Designing an antibody Fv against a Nosema bombycis small nuclear ribonucleoprotein

The starting design was an antibody Fv modelled against a small nuclear ribonucleoprotein from Nosema bombycis, possibly one domain of it. All structures and outcomes here were computed predictions, and none was measured. Residues are numbered sequentially along each chain, without an antibody numbering scheme.

Target: MKLSDIPNVENFLDKKVKIEITGGTVFIGTLKGYDGFVNVVLQNVTKPLYTDSQVVIKGKEIKSLDLIE

Starting design: VH: QVQLKQSGPGLVQPGGSLSITCTVSGFSLSGHDVHWVRQSPGKGLEWLGVIWFFGSSDYNTPFTSRLSINKDNSKSQVFFKMNSLQSNDTAIYYCARLGSPKTRYLLYWGQGTLVTVSA VL: DIQMTQSPVILSVSPGERVSFSCRASQSVSNYLHWYQQRTNGSPRLLIKYATTLESGIPSRFSGSGSGTDFTLSINSVESEDIADYYCQQSDEVPFTFGAGTKLELK

Structure prediction before any mutation:
């Protein structure tokens, strides 16, 4: 995924997002950070279950990133 | 102003270790990735690795066994350590930062640290 | 890894001439291609970002073109202060890779 695919990503900071990655796994959590490679940090992850409170997702694995808050 | 200041030059014996501290100002390490690049006569400009804003590092393949990059966000310091240096590791080592969190170009460069590996 | 090939190795020109630097990537890097100038004893200086965008503070005689695999840096009228080495660099993926450089010298 490229940063241009989410043109207002700075407005998603500290808000709940849904991220689908390659392979179909879906993450739901609070967006705490990102970079120009769309590497992201999520906190308070509620999906998948039994996930660490903070998750790093590499941008090359992201199929979609959507605001749900 | 964004600045990256590196610790001074080093003379390393073959097989020895290199440590460089990159002290940053004008930005937070918790929000920016820091890259390392060296320049040598034999291989030119060579990307060595990155410490990501979230604290993990990635290294260029030839260096994975002997390079570690760490940081202390509260001290605004990035620590570069490489082991098992040989003569072809003689180079100027740079820390560098992208233009902003959203960009992919290296804009701010440290002054460089000359490292000489002598027999 | 993405290989970056620069040509020629050396450009020798007279002041005021137009010069072009070539950079080729071994696979598409989209517009994630950047140009740096390095003077003797200096750190690399960003000139052009994203293939075509002039960095703030860089003289307008510098320009960049291309996308995908073939890229060009141009100086429309060379000045003596432009004597330096010039490098292209891709940031489509890590590891970042650089070309071997082109040395610009005056006749």
């Amino acid at each position: 995924m490229k940063l241009s695919d989410i043109p207002n990503v700075e407005n998603f900071l500290d808000k709940k997002v849904k991220i689908e990655i390659t392979g179909g796994t879906v993450f739901i959590g609070t967006l705490k950070g990102y970079d120009g490679f769309v590497n992201v940090v999520l906190q308070n992850v509620t999906k998948p279950l039994y996930t660490d409170s903070q998750v790093v997702i590499k941008g090359k694995e992201i199929k979609s990133l959507d605001l749900i808050e | 102003q964004v600045q990256l200041k590196q610790s001074g030059p080093g003379l390393v014996q073959p097989g020895g270790s290199l440590s460089i501290t990159c002290t940053v100002s004008g930005f937070s390490l918790s929000g920016h990735d820091v890259h390392w690049v060296r320049q040598s006569p034999g291989k030119g400009l060579e990307w060595l690795g990155v410490i990501w804003f979230f604290g993990s590092s990635d290294y260029n393949t030839p260096f994975t066994s002997r390079l570690s990059i760490n940081k202390d966000n509260s001290k605004s310091q990035v620590f570069f350590k490489m082991n098992s240096l040989q003569s072809n590791d003689t180079a100027i080592y740079y820390c560098a930062r992208l233009g902003s969190p959203k960009t992919r170009y290296l804009l701010y460069w440290g002054q460089g640290t000359l490292v000489t590996v002598s027999a | 890894d993405i290989q970056m090939t620069q040509s020629p190795v050396i450009l020798s020109v007279s002041p005021g001439e137009r010069v072009s630097f070539s950079c080729r990537a071994s696979q598409s890097v989209s517009n994630y291609l950047h140009w740096y100038q390095q003077r003797t004893n200096g750190s690399p200086r960003l000139l052009i970002k994203y293939a075509t965008t002039l960095e703030s503070g860089i003289p307008s005689r510098f320009s960049g073109s291309g996308s995908g695999t073939d890229f060009t840096l141009s100086i429309n009228s060379v000045e003596s202060e432009d004597i330096a080495d010039y490098y292209c660099q891709q940031s489509d993926e890590v590891p970042f890779t650089f070309g071997a450089g082109t040395k610009l010298e005056l006749k």

Heavy-chain Phe53 and Phe54 lay across the target's strands around Val41, with heavy-chain Asp33 beside target Asp35. Heavy-chain Trp52 and Arg104 and light-chain Phe96 gathered around Phe37 in a target loop, and heavy-chain Pro101 made a backbone hydrogen bond with target Gly36. Salt bridges joined heavy-chain Asp58 to target Lys58, heavy-chain Lys102 to target Glu10, and light-chain Asp92 to target Lys2. Each mutant was made from, and compared with, the best design so far, called the parent.

1. Asparagine in place of heavy-chain Asp33 produced tighter predicted binding. The aspartate had held a negative charge against target Asp35, whereas the similarly sized, neutral amide hydrogen-bonded to it. Trading repulsion for a hydrogen bond probably explained the gain, and this mutant became the parent.

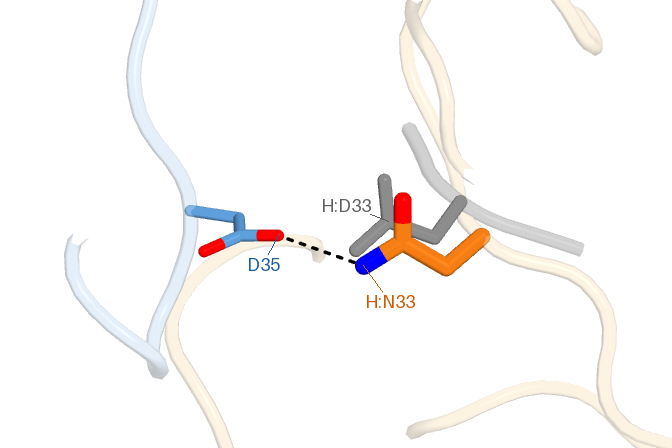
Asparagine (orange) in place of heavy-chain Asp33 (gray), with target Asp35 (blue). Dashes in these pictures mark polar contacts in a single prediction; the description keeps to bonds found in a majority of the models.

2. The mutant with glutamate in place of light-chain Asp92 was predicted to bind about as well as the parent, which was retained. The salt bridge to target Lys2 gave way to a glancing contact, although the longer side chain kept the charge. The contacts did not explain why this cost so little.

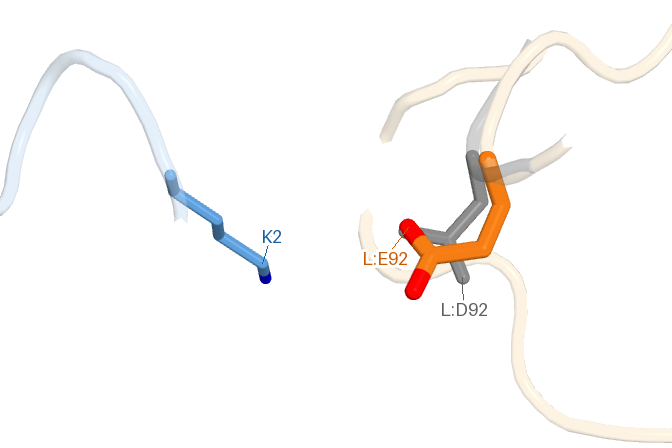
Glutamate in place of light-chain Asp92, with target Lys2.

3. With serine in place of light-chain Phe96, predicted binding worsened greatly. The phenylalanine had rested against target Phe37, and the mutant could not be placed reliably on the target. A small polar side chain presumably left that hydrophobic ring poorly covered.

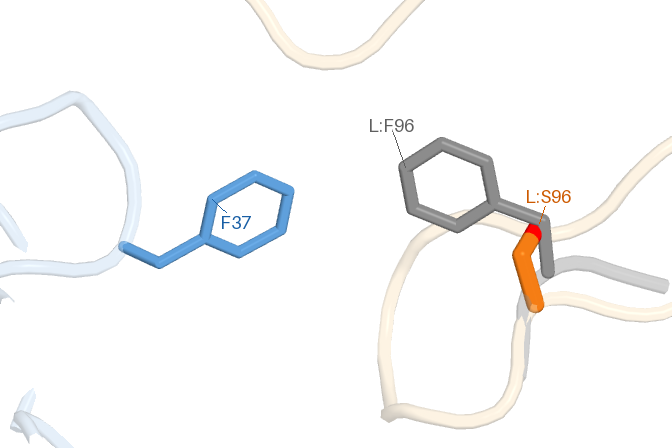
Serine in place of light-chain Phe96, with target Phe37.

4. Asparagine in place of heavy-chain Pro101, together with valine in place of light-chain Phe96, produced much weaker predicted binding. The parent's residues had met the backbone of target Gly36 and the ring of target Phe37, but the new contacts were uncertain. Losing proline may have loosened the loop, and valine may have been too short, though neither swap was tested alone.

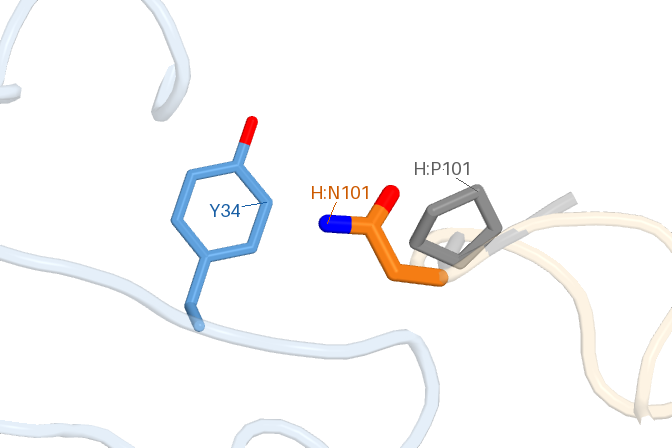
Asparagine in place of heavy-chain Pro101, with target Tyr34.

5. The mutant with phenylalanine in place of heavy-chain Trp52 and arginine in place of heavy-chain Lys102 was a worse predicted binder than the parent. Position 52 left target Phe37 and only grazed Asp35, Asn39 and Lys58, while heavy-chain Phe53 lost contact with target Asp35. The lysine had touched only target Tyr34 in this parent, and arginine added Leu3 and a salt bridge to Glu10. The losses may have outweighed these gains, but the two swaps could not be separated.

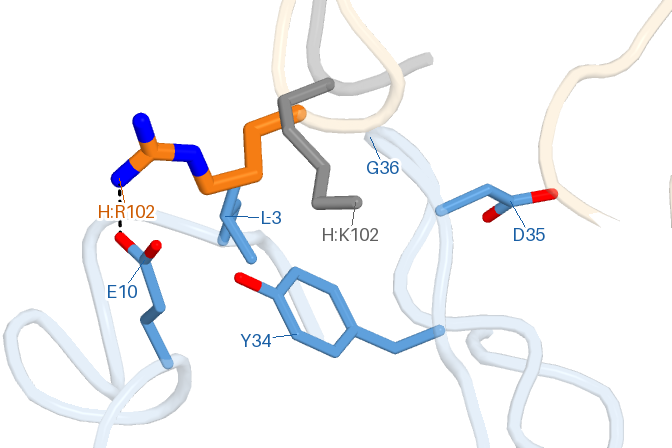
Arginine in place of heavy-chain Lys102, with target Leu3, Glu10, Tyr34, Asp35 and Gly36.

6. With leucine in place of heavy-chain Phe53, modelled binding worsened. The ring had covered target Gly33, Tyr34, Asp35 and Val41, whereas leucine merely brushed Asp35. Light-chain Tyr32 also lost its contact with target Lys2. This stretch of strand seemed to suit a broad, flat ring better than a branched hydrophobic group.

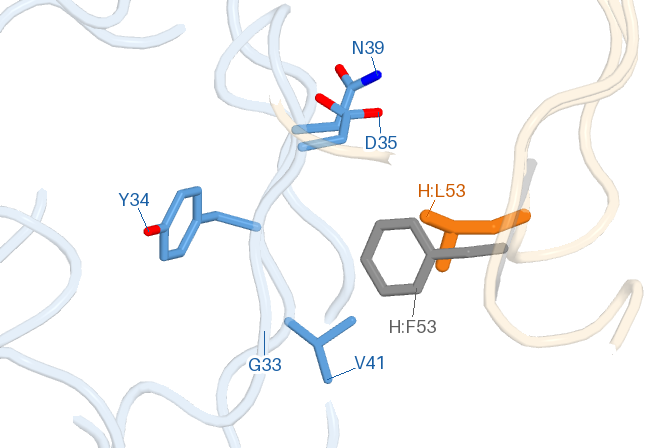
Leucine in place of heavy-chain Phe53, with target Gly33, Tyr34, Asp35, Asn39 and Val41.

7. Leucine in place of light-chain Phe96 left predicted binding essentially unaltered, and the swap was not kept. Leucine maintained the contact with target Phe37, and light-chain Ser30 gained a hydrogen bond to target Lys2. Set beside the serine result, this suggested that the position needed hydrophobic bulk, which did not have to be aromatic.

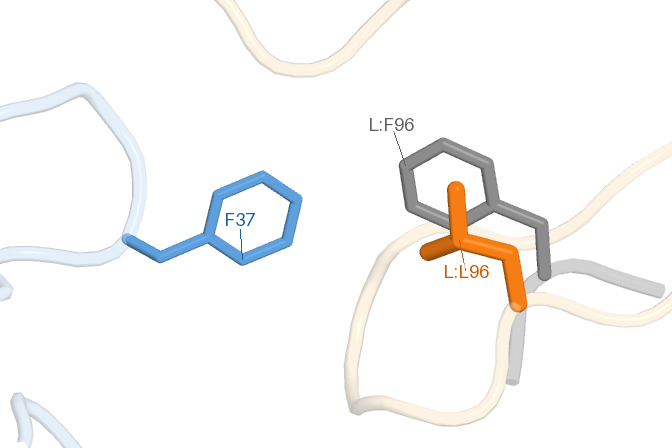
Leucine in place of light-chain Phe96, with target Phe37.

8. The mutant with tryptophan in place of light-chain Tyr32 was computed to be a worse binder than the parent. Tyrosine had lain against target Lys2, and no dependable arrangement emerged for tryptophan. The larger ring may have fitted poorly beside the lysine.

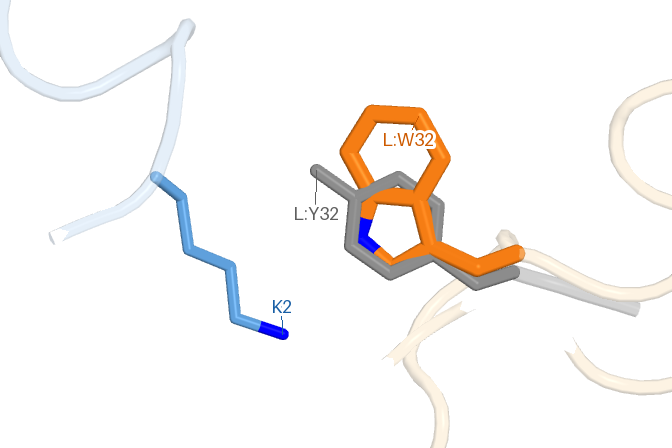
Tryptophan in place of light-chain Tyr32, with target Lys2.

9. With isoleucine in place of heavy-chain Phe54 and glutamate in place of heavy-chain Asp58, predicted binding worsened. The phenylalanine had covered target Asn39, Val41 and Val56, and the aspartate had paired with target Lys58. The new contacts were unresolved, so this mutant alone could not distinguish disturbed packing from a disturbed salt bridge.

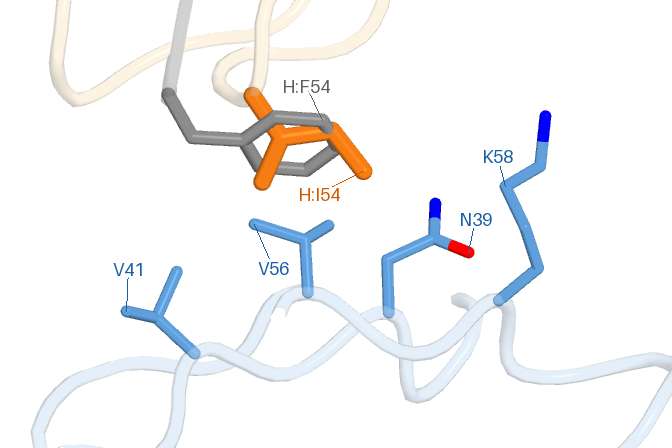
Isoleucine in place of heavy-chain Phe54, with target Asn39, Val41, Val56 and Lys58.

10. Asparagine in place of heavy-chain Arg104, with arginine in place of light-chain Tyr32, produced far weaker modelled binding. Arg104 had hydrogen-bonded to the backbone of target Gly36 and leaned on Phe37, while Tyr32 had met target Lys2. The mutant's placement was unreliable. Asparagine might have lacked reach, the new arginine might have repelled the lysine, or both.

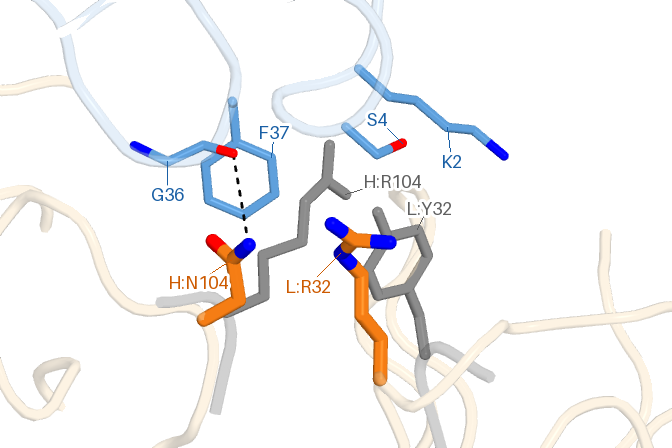
Asparagine in place of heavy-chain Arg104 and arginine in place of light-chain Tyr32, with target Lys2, Ser4, Gly36 and Phe37.

11. The mutant with only glutamate in place of heavy-chain Asp58 was about as good a predicted binder as the parent, which stayed unchanged. Either acid formed the salt bridge to target Lys58. This pointed to isoleucine as the likelier cause of the loss in mutant 9.

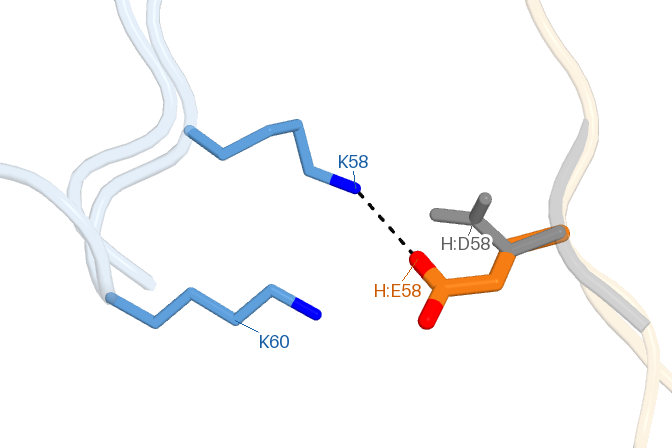
Glutamate in place of heavy-chain Asp58, with target Lys58 and Lys60.

12. With tyrosine in place of heavy-chain Lys102 and alanine in place of light-chain Phe96, predicted binding fell sharply. The old side chains had touched target Tyr34 and Phe37 respectively, and the new ones could not be located with confidence. The earlier serine result cast suspicion on the small alanine, although this pair did not isolate it.

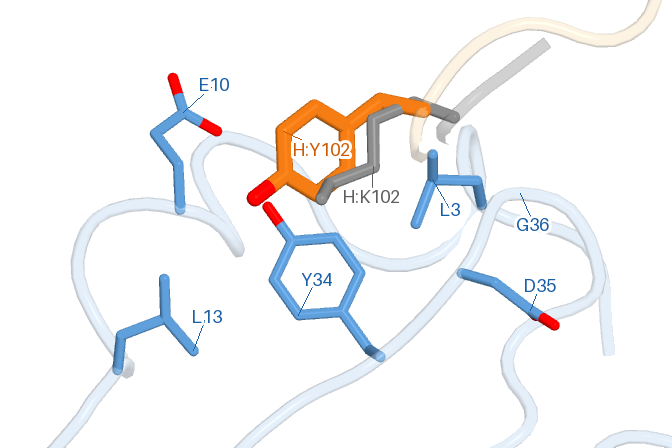
Tyrosine in place of heavy-chain Lys102, with target Leu3, Glu10, Leu13, Tyr34, Asp35 and Gly36.

13. Tyrosine in place of light-chain Ser91 produced weaker computed binding. Serine had only skimmed target Phe37, and the mutant gave no trustworthy picture of the interface. A large ring may have crowded the side chains already surrounding that target residue.

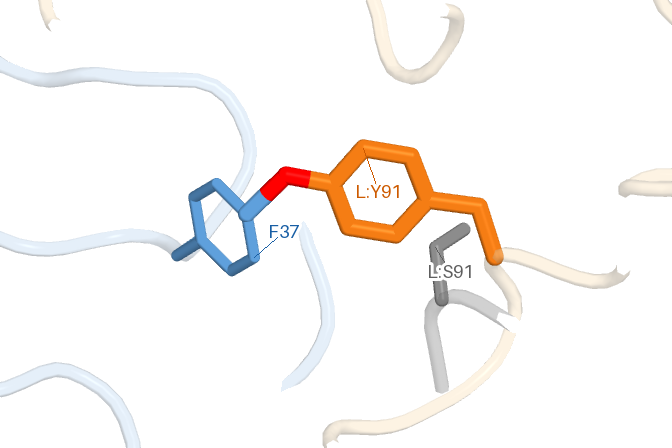
Tyrosine in place of light-chain Ser91, with target Phe37.

14. The mutant with tyrosines in place of heavy-chain Trp52 and Arg104 was a far better predicted binder and became the parent. Tyr104 kept arginine's contact with target Phe37 and its hydrogen bond to the Gly36 backbone. It also settled against target Lys2 and Gly36 and hydrogen-bonded to the Leu3 backbone. Tyr52 gave up target Phe37 for faint contacts with Asp35, Asn39 and Lys58. Bridging the target's N-terminal segment and loop offered a plausible explanation, but the gain belonged to the pair of swaps.

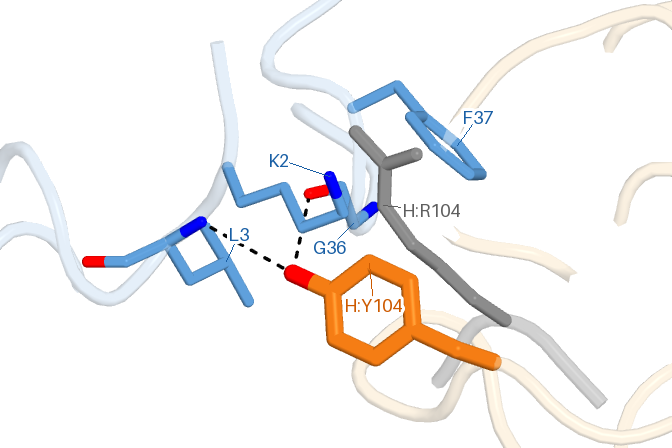
Tyrosine in place of heavy-chain Arg104, with target Lys2, Leu3, Gly36 and Phe37.

15. With tyrosine in place of heavy-chain Lys102 and aspartate in place of light-chain Glu93, predicted binding improved greatly, and both swaps were kept. In this parent the lysine had touched target Leu3 and Tyr34 and formed a salt bridge with Glu10. Tyrosine lost the bridge but kept both neighbours, perhaps covering their nonpolar surfaces better. Neither acid at light-chain 93 made a lasting target contact, yet an indirect effect could not be excluded. The result further implicated alanine in mutant 12.

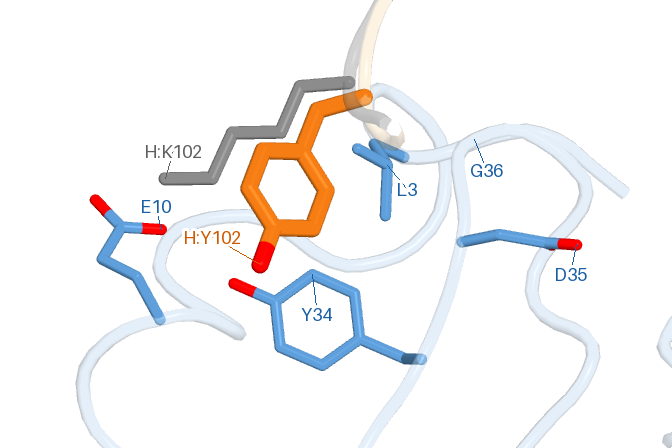
Tyrosine in place of heavy-chain Lys102, with target Leu3, Glu10, Tyr34, Asp35 and Gly36.

Mutant 15 was the best design overall, with a confidently modelled interface and far better predicted binding than the start. It carried heavy-chain Asn33, Tyr52, Tyr102 and Tyr104, and light-chain Asp93.

Final design: VH: QVQLKQSGPGLVQPGGSLSITCTVSGFSLSGHNVHWVRQSPGKGLEWLGVIYFFGSSDYNTPFTSRLSINKDNSKSQVFFKMNSLQSNDTAIYYCARLGSPYTYYLLYWGQGTLVTVSA VL: DIQMTQSPVILSVSPGERVSFSCRASQSVSNYLHWYQQRTNGSPRLLIKYATTLESGIPSRFSGSGSGTDFTLSINSVESEDIADYYCQQSDDVPFTFGAGTKLELK

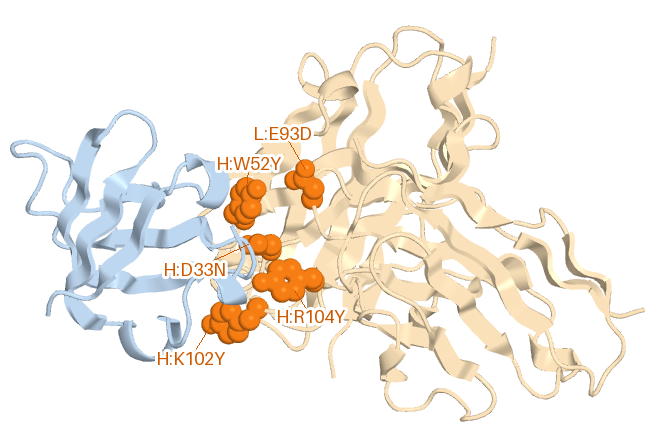
The final complex, with the target pale blue, the binder pale orange and the side chains that differ from the start as orange spheres.

The predictions favored a largely aromatic binding surface. On the heavy chain, this meant phenylalanines at 53 and 54 over the target's strands, tyrosine at 102 against target Leu3 and Tyr34, and tyrosine at 104 reaching the backbone of target Leu3 and Gly36, though each tyrosine arrived with another swap. Light-chain 96 needed a sizeable hydrophobic side chain, phenylalanine or leucine, against target Phe37.

Among polar contacts, the predictions favored a neutral amide at heavy-chain 33 facing target Asp35, and accepted either acid at heavy-chain 58 and light-chain 92, near the target's lysines. The best design also retained heavy-chain Pro101 at target Gly36 and light-chain Tyr32 beside target Lys2. The choices to avoid, by these predictions, were a negative charge beside target Asp35, a small residue at light-chain 96, tryptophan at light-chain 32, tyrosine at light-chain 91, and a branched aliphatic side chain at heavy-chain 53 and probably 54.